# Fitting a nanobody to the peptidase C39 domain of LktB

A surface that mixes nonpolar and charged side chains poses a double problem: a binder must cover the hydrocarbon while leaving each charge either a partner or access to water. The site considered here, on the peptidase C39 domain of the leukotoxin translocation ATP-binding protein LktB from Mannheimia haemolytica, is such a surface. Its helix, strands and loops present aliphatic and aromatic residues alongside acidic and basic ones.

Target sequence: MEANHQRNDLGLVALTMLAQYHNISLNPEEIKHKFDLDGKGLSLTSWLLAAKSLALKAKHIKKEISRLHLVNLPALVWQDNGKHFLLVKVDTDNNRYLTYNLEQDAPQILSQDEFEACYQGQLILV

Starting nanobody (VHH), 122 residues: QVQLVESGGGMVQPGGSLRLSCAASGFTFSKSEMSWVRRAPGKGPEWVSTIILFANIIYYADSVKGRFTISRDNAKNTLYLQMNSLKPEDTALYYCAREIPPSLLGSNLDYWGQGTQVTVSS

Predicted complex (target, then binder):
């Protein structure tokens, strides 16, 4: 099928929300123009460069679920298929994870099983 | 030294309204997630509401949803709970608390105040 509609770039949505949380405003069209090199959304490298251009100190890491309570949140859960989401809070005592669904623009509380089913082990810390 | 001082309680008829305040000092209020908890006569503590720093995310217990509104004023280091359409079952001693990570919806709270009494009766 040739329906060439652009899907939302969840990386760009996440960058906008994380920047705002850190009191940095951005123009999404400027970021897209400068850093979305092939028009298919921000790559991991371009995301990090865009964050740096905004004076956000971002770091891509791998982190196992059992240690997520030790990292600074909110963080971007990077997904190789582009279906990124934000991890906002962790409650390891009750095995609950507050996430932000970037596609639905809404918070979600996930169970351990639900979080394990979608978490691939990659984070961008800001 | 951390301090949380609750105020604004009192006696009110069913259907009435009250606004609770929680004055905070001794920590960086603007970087803390905050909750309201209540203790009714003969019951243990019941989580009421939490305000989360990210994206203005707010949660309420089902028993107060639509009637209570949590808010904060970071310039005044104050947390609020606007309580409308009050019912006798809302009668309780109300406390504010800060969330101690890891915590979600009041699962790990740091209490410092004496609370403020709310009594709803005709």
């Amino acid at each position: 099928m040739e329906a060439n509609h652009q899907r939302n770039d969840l990386g760009l949505v996440a960058l906008t929300m994380l920047a705002q949380y850190h009191n940095i405003s951005l123009n999404p069209e400027e970021i897209k123009h400068k850093f979305d090199l092939d028009g298919k959304g921000l790559s991991l490298t371009s995301w990090l460069l865009a964050a740096k251009s905004l004076a956000l100190k971002a770091k891509h890491i791998k982190k196992e679920i059992s240690r997520l309570h030790l990292v600074n949140l909110p963080a971007l859960v990077w997904q190789d298929n582009g279906k990124h989401f934000l991890l906002v809070k962790v409650d390891t005592d009750n095995n609950r994870y507050l996430t932000y669904n970037l596609e639905q623009d809404a918070p979600q509380i996930l169970s351990q099983d639900e979080f394990e089913a979608c978490y691939q082990g990659q984070l961008i810390l800001v | 030294q951390v301090q949380l001082v609750e105020s604004g309680g009192g006696m009110v008829q069913p259907g009435g309204s009250l606004r609770l305040s929680c004055a905070a000092s001794g920590f960086t209020f603007s970087k803390s997630e905050m909750s309201w908890v209540r203790r009714a006569p003969g019951k243990g503590p019941e989580w009421v509401s939490t305000i989360i720093l990210f994206a203005n995310i707010i949660y309420y217990a089902d028993s107060v949803k639509g009637r209570f509104t949590i808010s904060r004023d970071n310039a005044k280091n104050t947390l609020y709970l606007q309580m409308n359409s009050l019912k006798p079952e809302d009668t309780a001693l109300y406390y504010c608390a800060r969330e101690i990570p890891p915590s979600l919806l009041g699962s790990n709270l740091d209490y410092w105040g004496q609370g403020t009494q709310v009594t709803v009766s005709s």

Numbering runs sequentially along each chain and follows no antibody scheme. Every structure and binding outcome here is computed, and none is measured. A script chooses the mutations, and each variant is built on and compared with the incumbent, the best design so far.

In the starting model, the binder's CDR1 loop pairs Glu33 with target Lys89. CDR2 lays Ile52, Phe54, Ile57 and Tyr59 across the helix and strands, while CDR3 meets the strands through residues 103 to 105 and Ser107.

## 1. Positions 57 and 104

Mutating isoleucine 57 to tyrosine and leucine 104 to arginine leaves the ranking about the same, and the incumbent stays. The binder shifts on the target. Tyr57 exchanges target Tyr100 for Val88, Leu98 and Ile109 and hydrogen-bonds to the Thr99 backbone. Arg104 leaves the leucine's site around target Leu98 and forms a salt bridge with Asp93. Gains and losses may cancel, but the mutations cannot be judged separately.

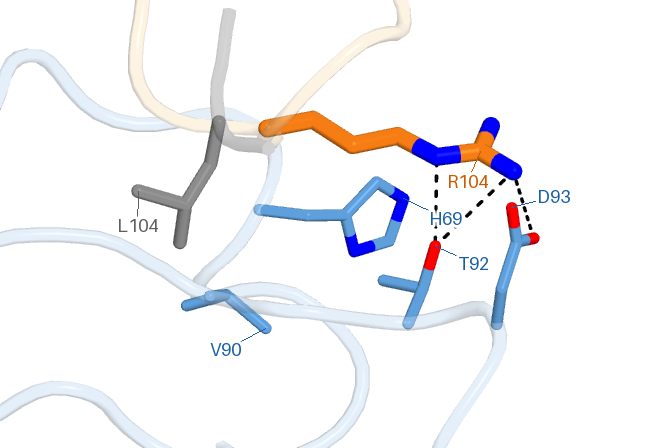
Leucine 104 (gray, old binder overlaid on the new pose) to arginine (orange), with target His69, Val90, Thr92 and Asp93 in blue. Only one of the repeated predictions is pictured each time, with dashes for its possible hydrogen bonds; only those that persist from model to model count as bonds in the text.

## 2. Positions 33 and 107

Glutamate 33 to tyrosine, together with serine 107 to valine, gives a far poorer predicted binder. In the incumbent, Glu33 pairs with target Lys89 and Ser107 hydrogen-bonds to target Asp91. The replacements remove both the charge and the serine hydroxyl, and the model finds no reliable placement for the binder.

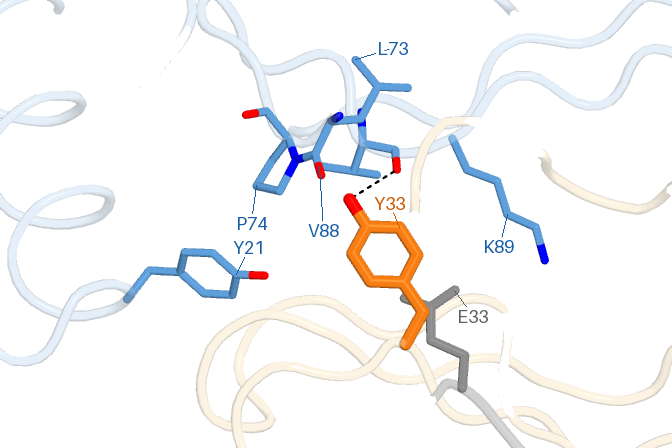
Glutamate 33 to tyrosine, with target Tyr21, Pro74, Val88 and Lys89.

## 3. Position 33

On its own, glutamate 33 to tyrosine ranks far lower. The pose is again uncertain, so this mutation does the damage without help from Val107. A bulky, neutral ring is probably a poor substitute for a carboxylate facing target Lys89.

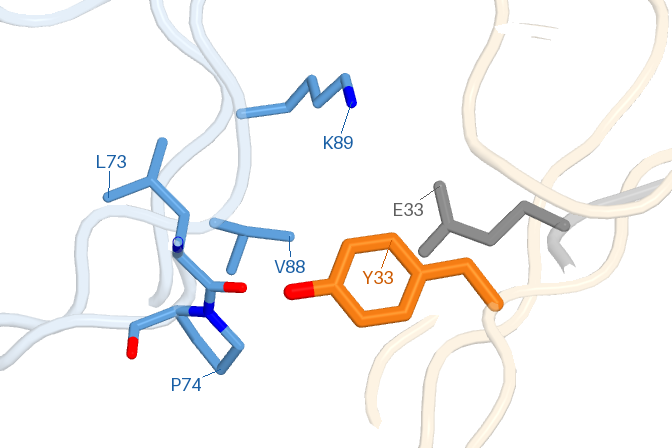
Glutamate 33 to tyrosine beside target Leu73, Pro74, Val88 and Lys89.

## 4. Position 52

With isoleucine 52 changed to glutamine, the nanobody is much less likely to bind, by the model. Ile52 rests against target Lys89, and an amide may be costly to bury there. The variant has no trustworthy pose against which to check this inference.

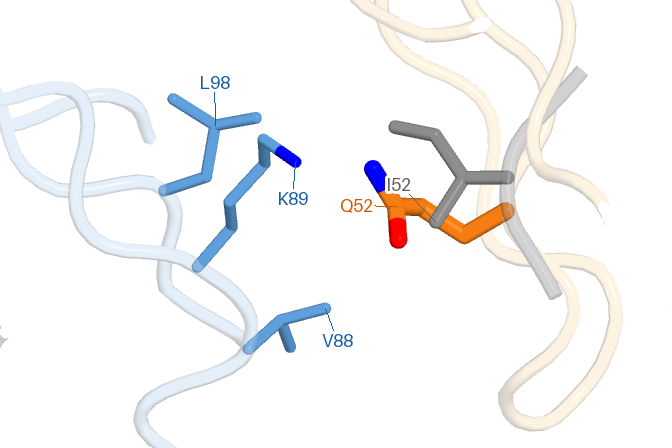
Isoleucine 52 to glutamine near target Val88, Lys89 and Leu98.

## 5. Position 102

Proline 102 to glycine comes out ahead in the prediction and becomes the incumbent. Either residue only grazes target Val90, Asp91 and Thr92. Elsewhere, binder Ile52 moves from target Lys89 to Leu98, and binder Ser107 loses its hydrogen bond. These contacts do not explain the gain; removing the proline ring may let CDR3 settle more comfortably.

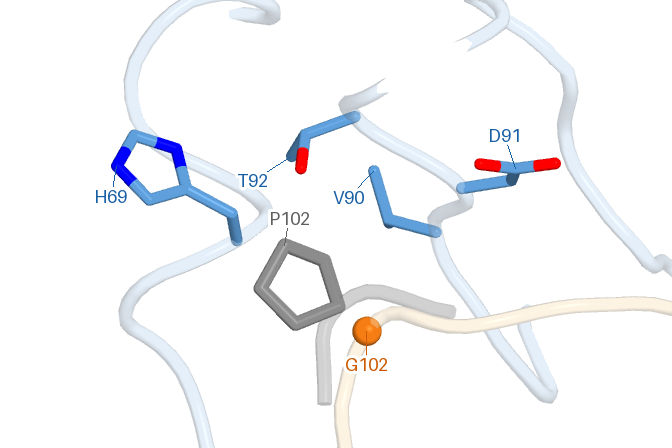
Proline 102 to glycine, with target His69, Val90, Asp91 and Thr92.

## 6. Position 104

Leucine 104 to tyrosine slightly underperforms in silico. The leucine lies against target Asp91, Arg96, Leu98 and Ile109, with a backbone hydrogen bond to Arg96. Tyrosine retains only Asp91 as the binder shifts, a considerable loss of contact for so small a penalty.

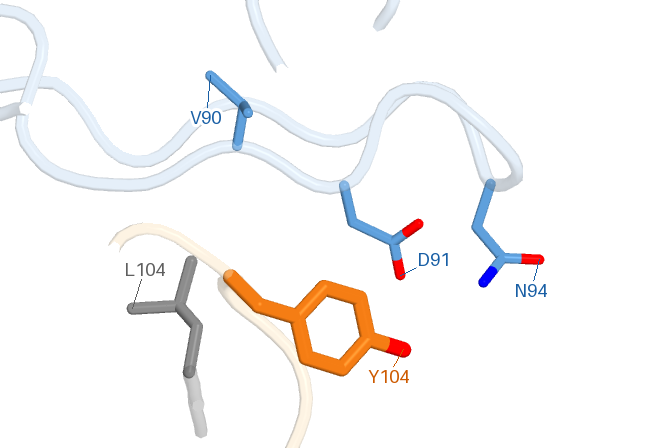
Leucine 104 to tyrosine near target Val90, Asp91 and Asn94, with the old binder overlaid on the new pose.

## 7. Position 104

Leucine 104 to asparagine ranks about level with the incumbent, which is retained. Asparagine gives up the leucine's packing and merely skims the target. In the shifted pose, binder Trp47 reaches target Ile109, and binder Ile52 meets target Val88 and Lys89. These new contacts may compensate.

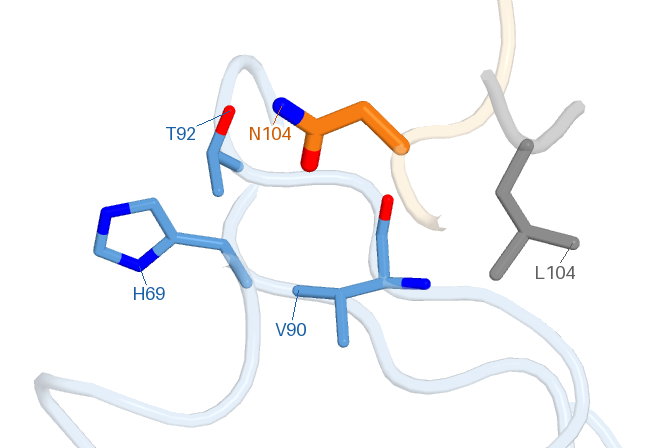
Leucine 104 to asparagine near target His69, Val90 and Thr92, with the binders superimposed.

## 8. Position 105

Changing leucine 105 to glutamate puts the variant far behind in the prediction. Glutamate still touches target Ile109 and even adds a salt bridge to Arg96. However, binder Phe54 loses target Tyr100, and binder Tyr59 loses target Ile109. The new ion pair may not repay the cost of stripping water from a carboxylate beside a nonpolar side chain.

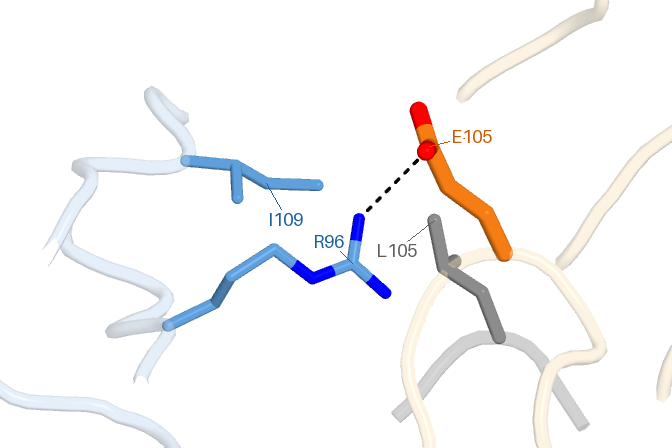
Leucine 105 to glutamate, with target Arg96 and Ile109.

## 9. Positions 59 and 102

The variant combining tyrosine 59 to histidine with glycine 102 to tyrosine ranks lower. Tyr59 covers target Leu98, Pro107 and Ile109, a patch that the smaller, more polar histidine hardly reaches. Tyr102 adds packing on target His69, Val71 and Leu73 and a hydrogen bond to the Val71 backbone, while binder Leu104 loses its bond to target Arg96. Either mutation could be responsible.

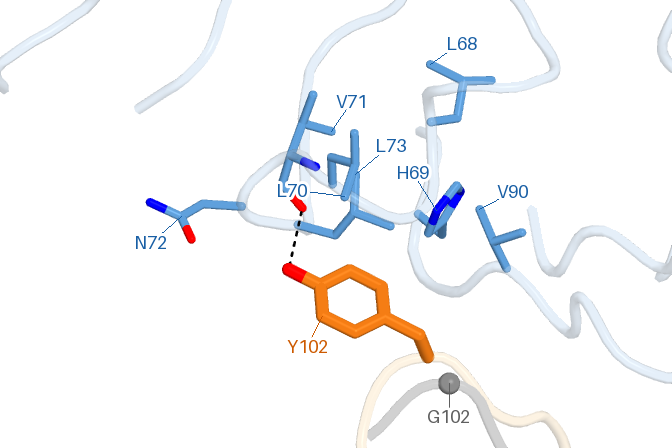
Glycine 102 to tyrosine among target His69, Val71, Leu73 and Val90.

## 10. Position 109

Binder leucine 109 to tyrosine underperforms badly in silico. Neither side chain makes lasting contact with the target, yet the interface changes: binder Glu33, Ile52 and Phe54 lose their packing against target Lys89, Leu98 and Tyr100, respectively, while other contacts form. The effect appears indirect, perhaps arising through the shape of CDR3.

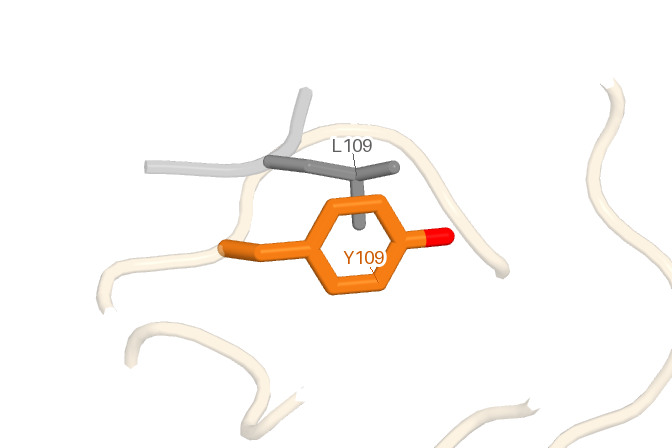
Binder leucine 109 to tyrosine, with no target residue near enough to draw.

## 11. Position 104

Leucine 104 to isoleucine makes a poorer predicted binder. The isomer keeps the leucine's partners and backbone hydrogen bond and adds target Tyr97, although binder Ile52 parts from target Leu98. The contacts offer no clear explanation.

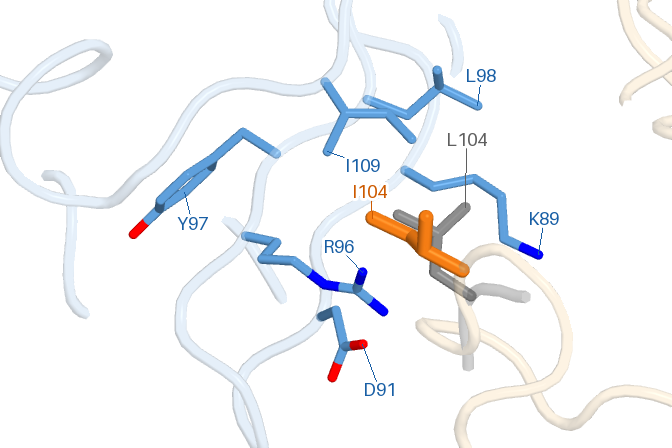
Leucine 104 to isoleucine against target Asp91, Arg96, Tyr97, Leu98 and Ile109.

## 12. Position 104

Mutation of leucine 104 to lysine leaves the nanobody less likely to bind, by the model. The pose moves, and lysine only brushes target Lys89 and Val90. Lost packing cannot be the whole reason, since asparagine loses it too and holds level. Charge repulsion is also an uncertain explanation, because arginine is tolerated here in variant 1, albeit alongside another mutation.

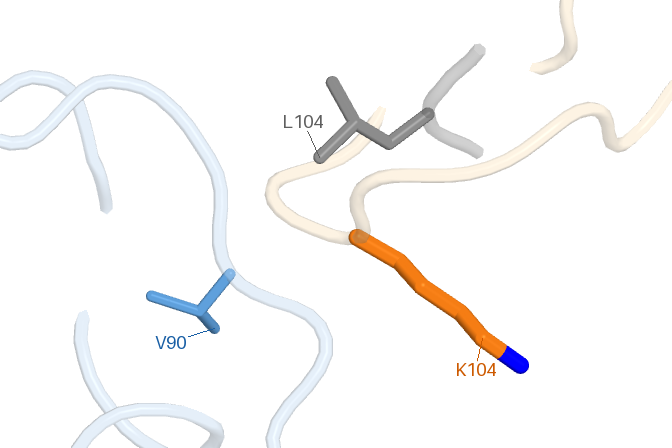
Leucine 104 to lysine near target Val90, with the old binder laid over the new pose.

## 13. Positions 59 and 102

Tyrosine 59 to methionine with glycine 102 to tyrosine comes out roughly even in the prediction and is not adopted. Met59 keeps only target Leu98 from the tyrosine's patch, and Tyr102 lies against target His69, hydrogen-bonding to its backbone. This variant differs from variant 9 solely at position 59, suggesting that, with Tyr102 present, nonpolar methionine suits the patch better than histidine.

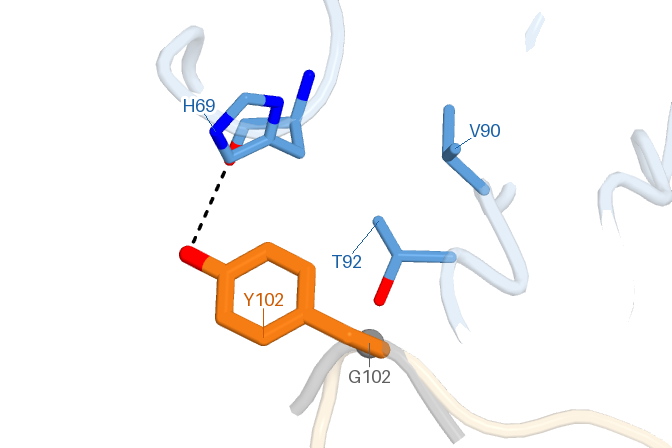
Glycine 102 to tyrosine beside target His69, Val90 and Thr92.

## 14. Position 54

Phenylalanine 54 to histidine ranks far below the incumbent. The phenyl ring occupies a hydrophobic pocket lined by target Met17, Tyr21, Pro74, Leu86, Val88 and Tyr100. With histidine, no dependable pose emerges. Imidazole is also aromatic, but probably too small and polar for this lining.

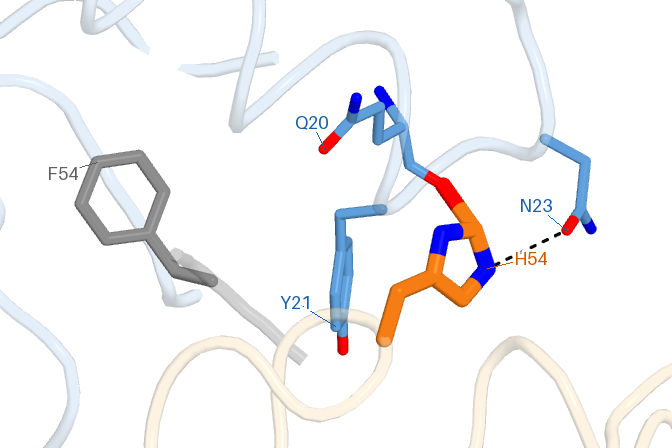
Phenylalanine 54 to histidine near target Gln20, Tyr21 and Asn23, with the binders superimposed.

## 15. Position 105

Leucine 105 to glycine yields a much poorer predicted binder. The contact with target Ile109 disappears, and binder Glu33, Ile52 and Phe54 each lose a packing partner despite some new contacts. Taken with the glutamate result, this suggests that position 105 needs nonpolar bulk, perhaps both to cover target Ile109 and to steady the loop.

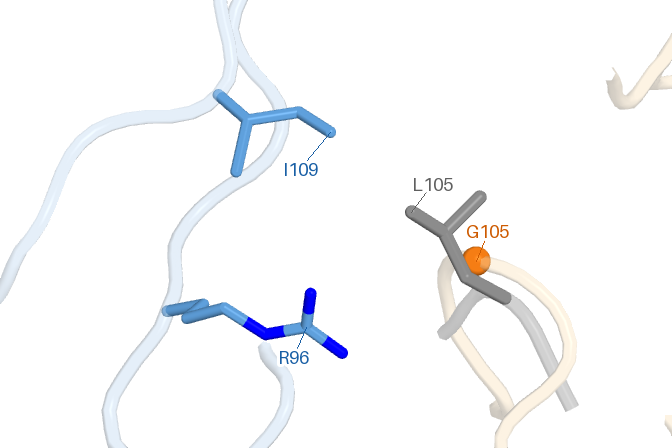
Leucine 105 to glycine opposite target Arg96 and Ile109.

## 16. Positions 53 and 55

Together, leucine 53 to alanine and alanine 55 to arginine outperform the incumbent in silico, and both are carried forward. Position 53 remains in marginal contact with target Tyr21. Where Ala55 scarcely reaches target Met17, arginine lies along Met17 and Tyr100, hydrogen-bonds to Tyr100 and forms a salt bridge with target Asp105. Its hydrocarbon stem and charged tip plausibly suit this pocket rim, though the mutations are not tested apart. Binder Lys31 also meets target Tyr21, and binder Ile100 and Gly102 gain backbone hydrogen bonds to target Lys89 and Thr92, respectively.

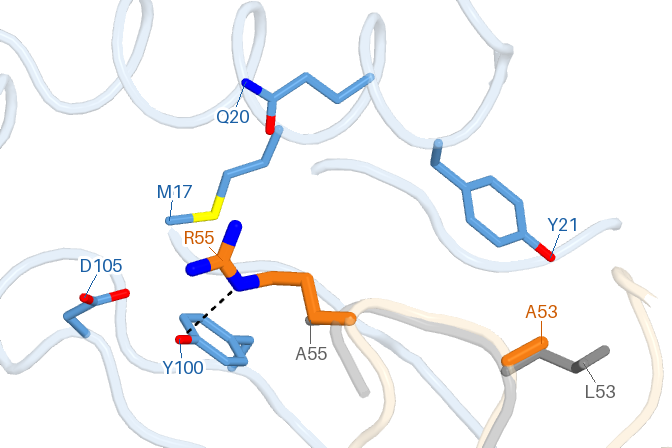
Alanine 55 to arginine and leucine 53 to alanine, with target Met17, Tyr21, Tyr100 and Asp105.

## 17. Position 55

Arginine 55 to glutamate comes out behind in the prediction. Glutamate still rests on target Met17 but loses Tyr100 and the salt bridge to Asp105, which it may now repel. The result supports a preference for positive over negative charge at this rim.

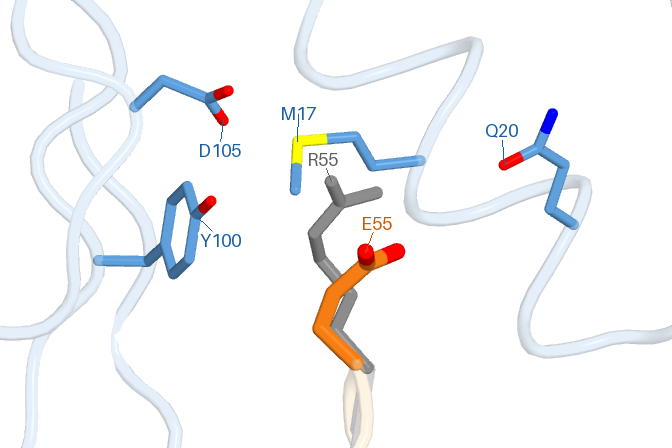
Arginine 55 to glutamate near target Met17, Gln20, Tyr100 and Asp105.

## 18. Positions 31 and 103

Lysine 31 to phenylalanine plus serine 103 to methionine makes binding far less likely, by the model. In the incumbent, Lys31 leans on target Tyr21, and Ser103 makes a backbone hydrogen bond to target Lys89. The variant cannot be placed with confidence, so neither the cause nor the responsible mutation can be identified.

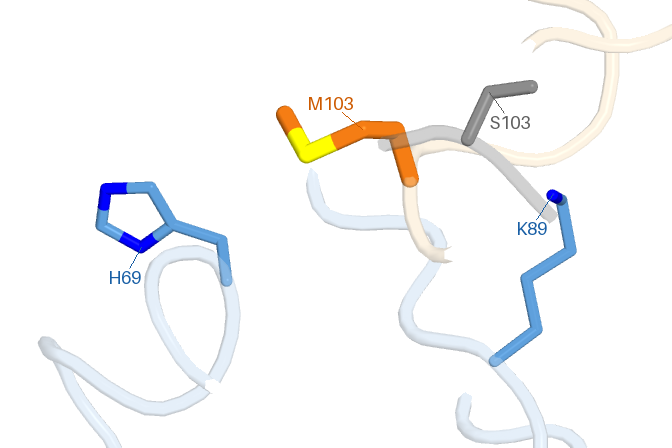
Serine 103 to methionine near target His69 and Lys89, with the old binder overlaid on the new pose.

## 19. Position 33

Glutamate 33 to aspartate gives a better predicted binder and is kept. Both the packing and the salt bridge with target Lys89 persist. Binder Tyr59 regains target Leu98, while binder Ile100 loses its backbone hydrogen bond. The shorter acid may hold the same ion pair with less flexibility to surrender, an inference consistent with the poor showing of neutral tyrosine here.

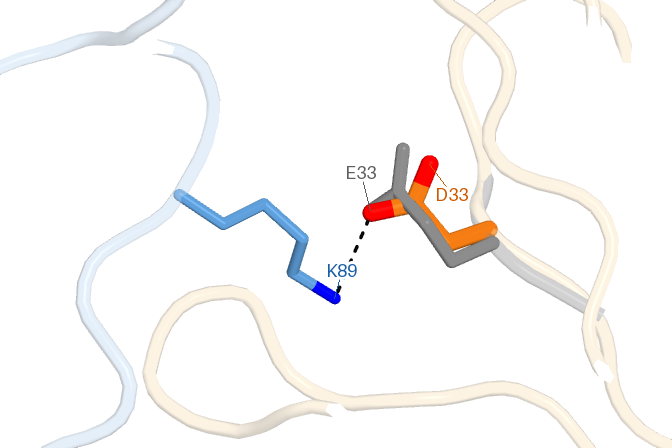
Glutamate 33 to aspartate facing target Lys89.

## The resulting design

Variant 19 is the best overall, ranking far above the start with a confidently predicted interface. It carries glutamate 33 to aspartate, leucine 53 to alanine, alanine 55 to arginine and proline 102 to glycine.

Final sequence: QVQLVESGGGMVQPGGSLRLSCAASGFTFSKSDMSWVRRAPGKGPEWVSTIIAFRNIIYYADSVKGRFTISRDNAKNTLYLQMNSLKPEDTALYYCAREIPGSLLGSNLDYWGQGTQVTVSS

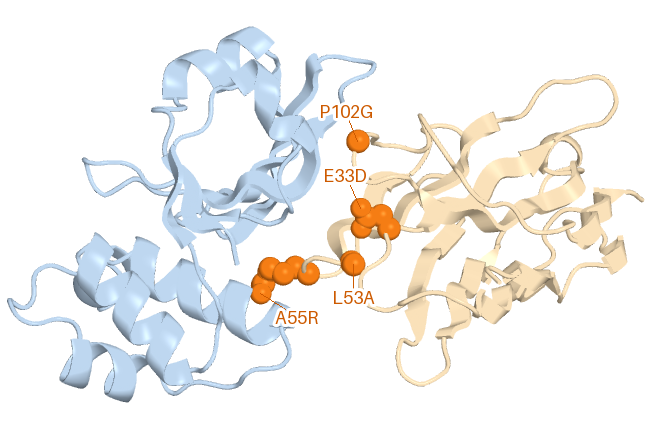
The final complex, with the target pale blue, the binder pale orange and the side chains that differ from the start as orange spheres.

## What this target wants from a binder

The predictions favor a nonpolar center flanked by matched charges. Binder Phe54 fills the pocket between helix and strands, while Ile52, Ile57 and Tyr59 cover the face formed by target Leu98, Tyr100, Pro107 and Ile109. An acid at binder position 33, preferably aspartate, pairs with target Lys89, joined in the final model by binder Glu99. At the pocket rim, binder Arg55, introduced with Ala53, pairs with target Asp105.

In the binder's CDR3, the predictions favor glycine over proline at 102, and leucine at 105 and 109, even though neither leucine is among the final interface contacts. Position 104 is more forgiving, but no replacement tried outranks leucine.

The changes to avoid, by the model, are polar side chains at binder positions 52 and 54, tyrosine at 33 or 109, an acid at 55 or 105, glycine at 105, and isoleucine or lysine at 104. An added contact, even a salt bridge, does not by itself make a better predicted binder.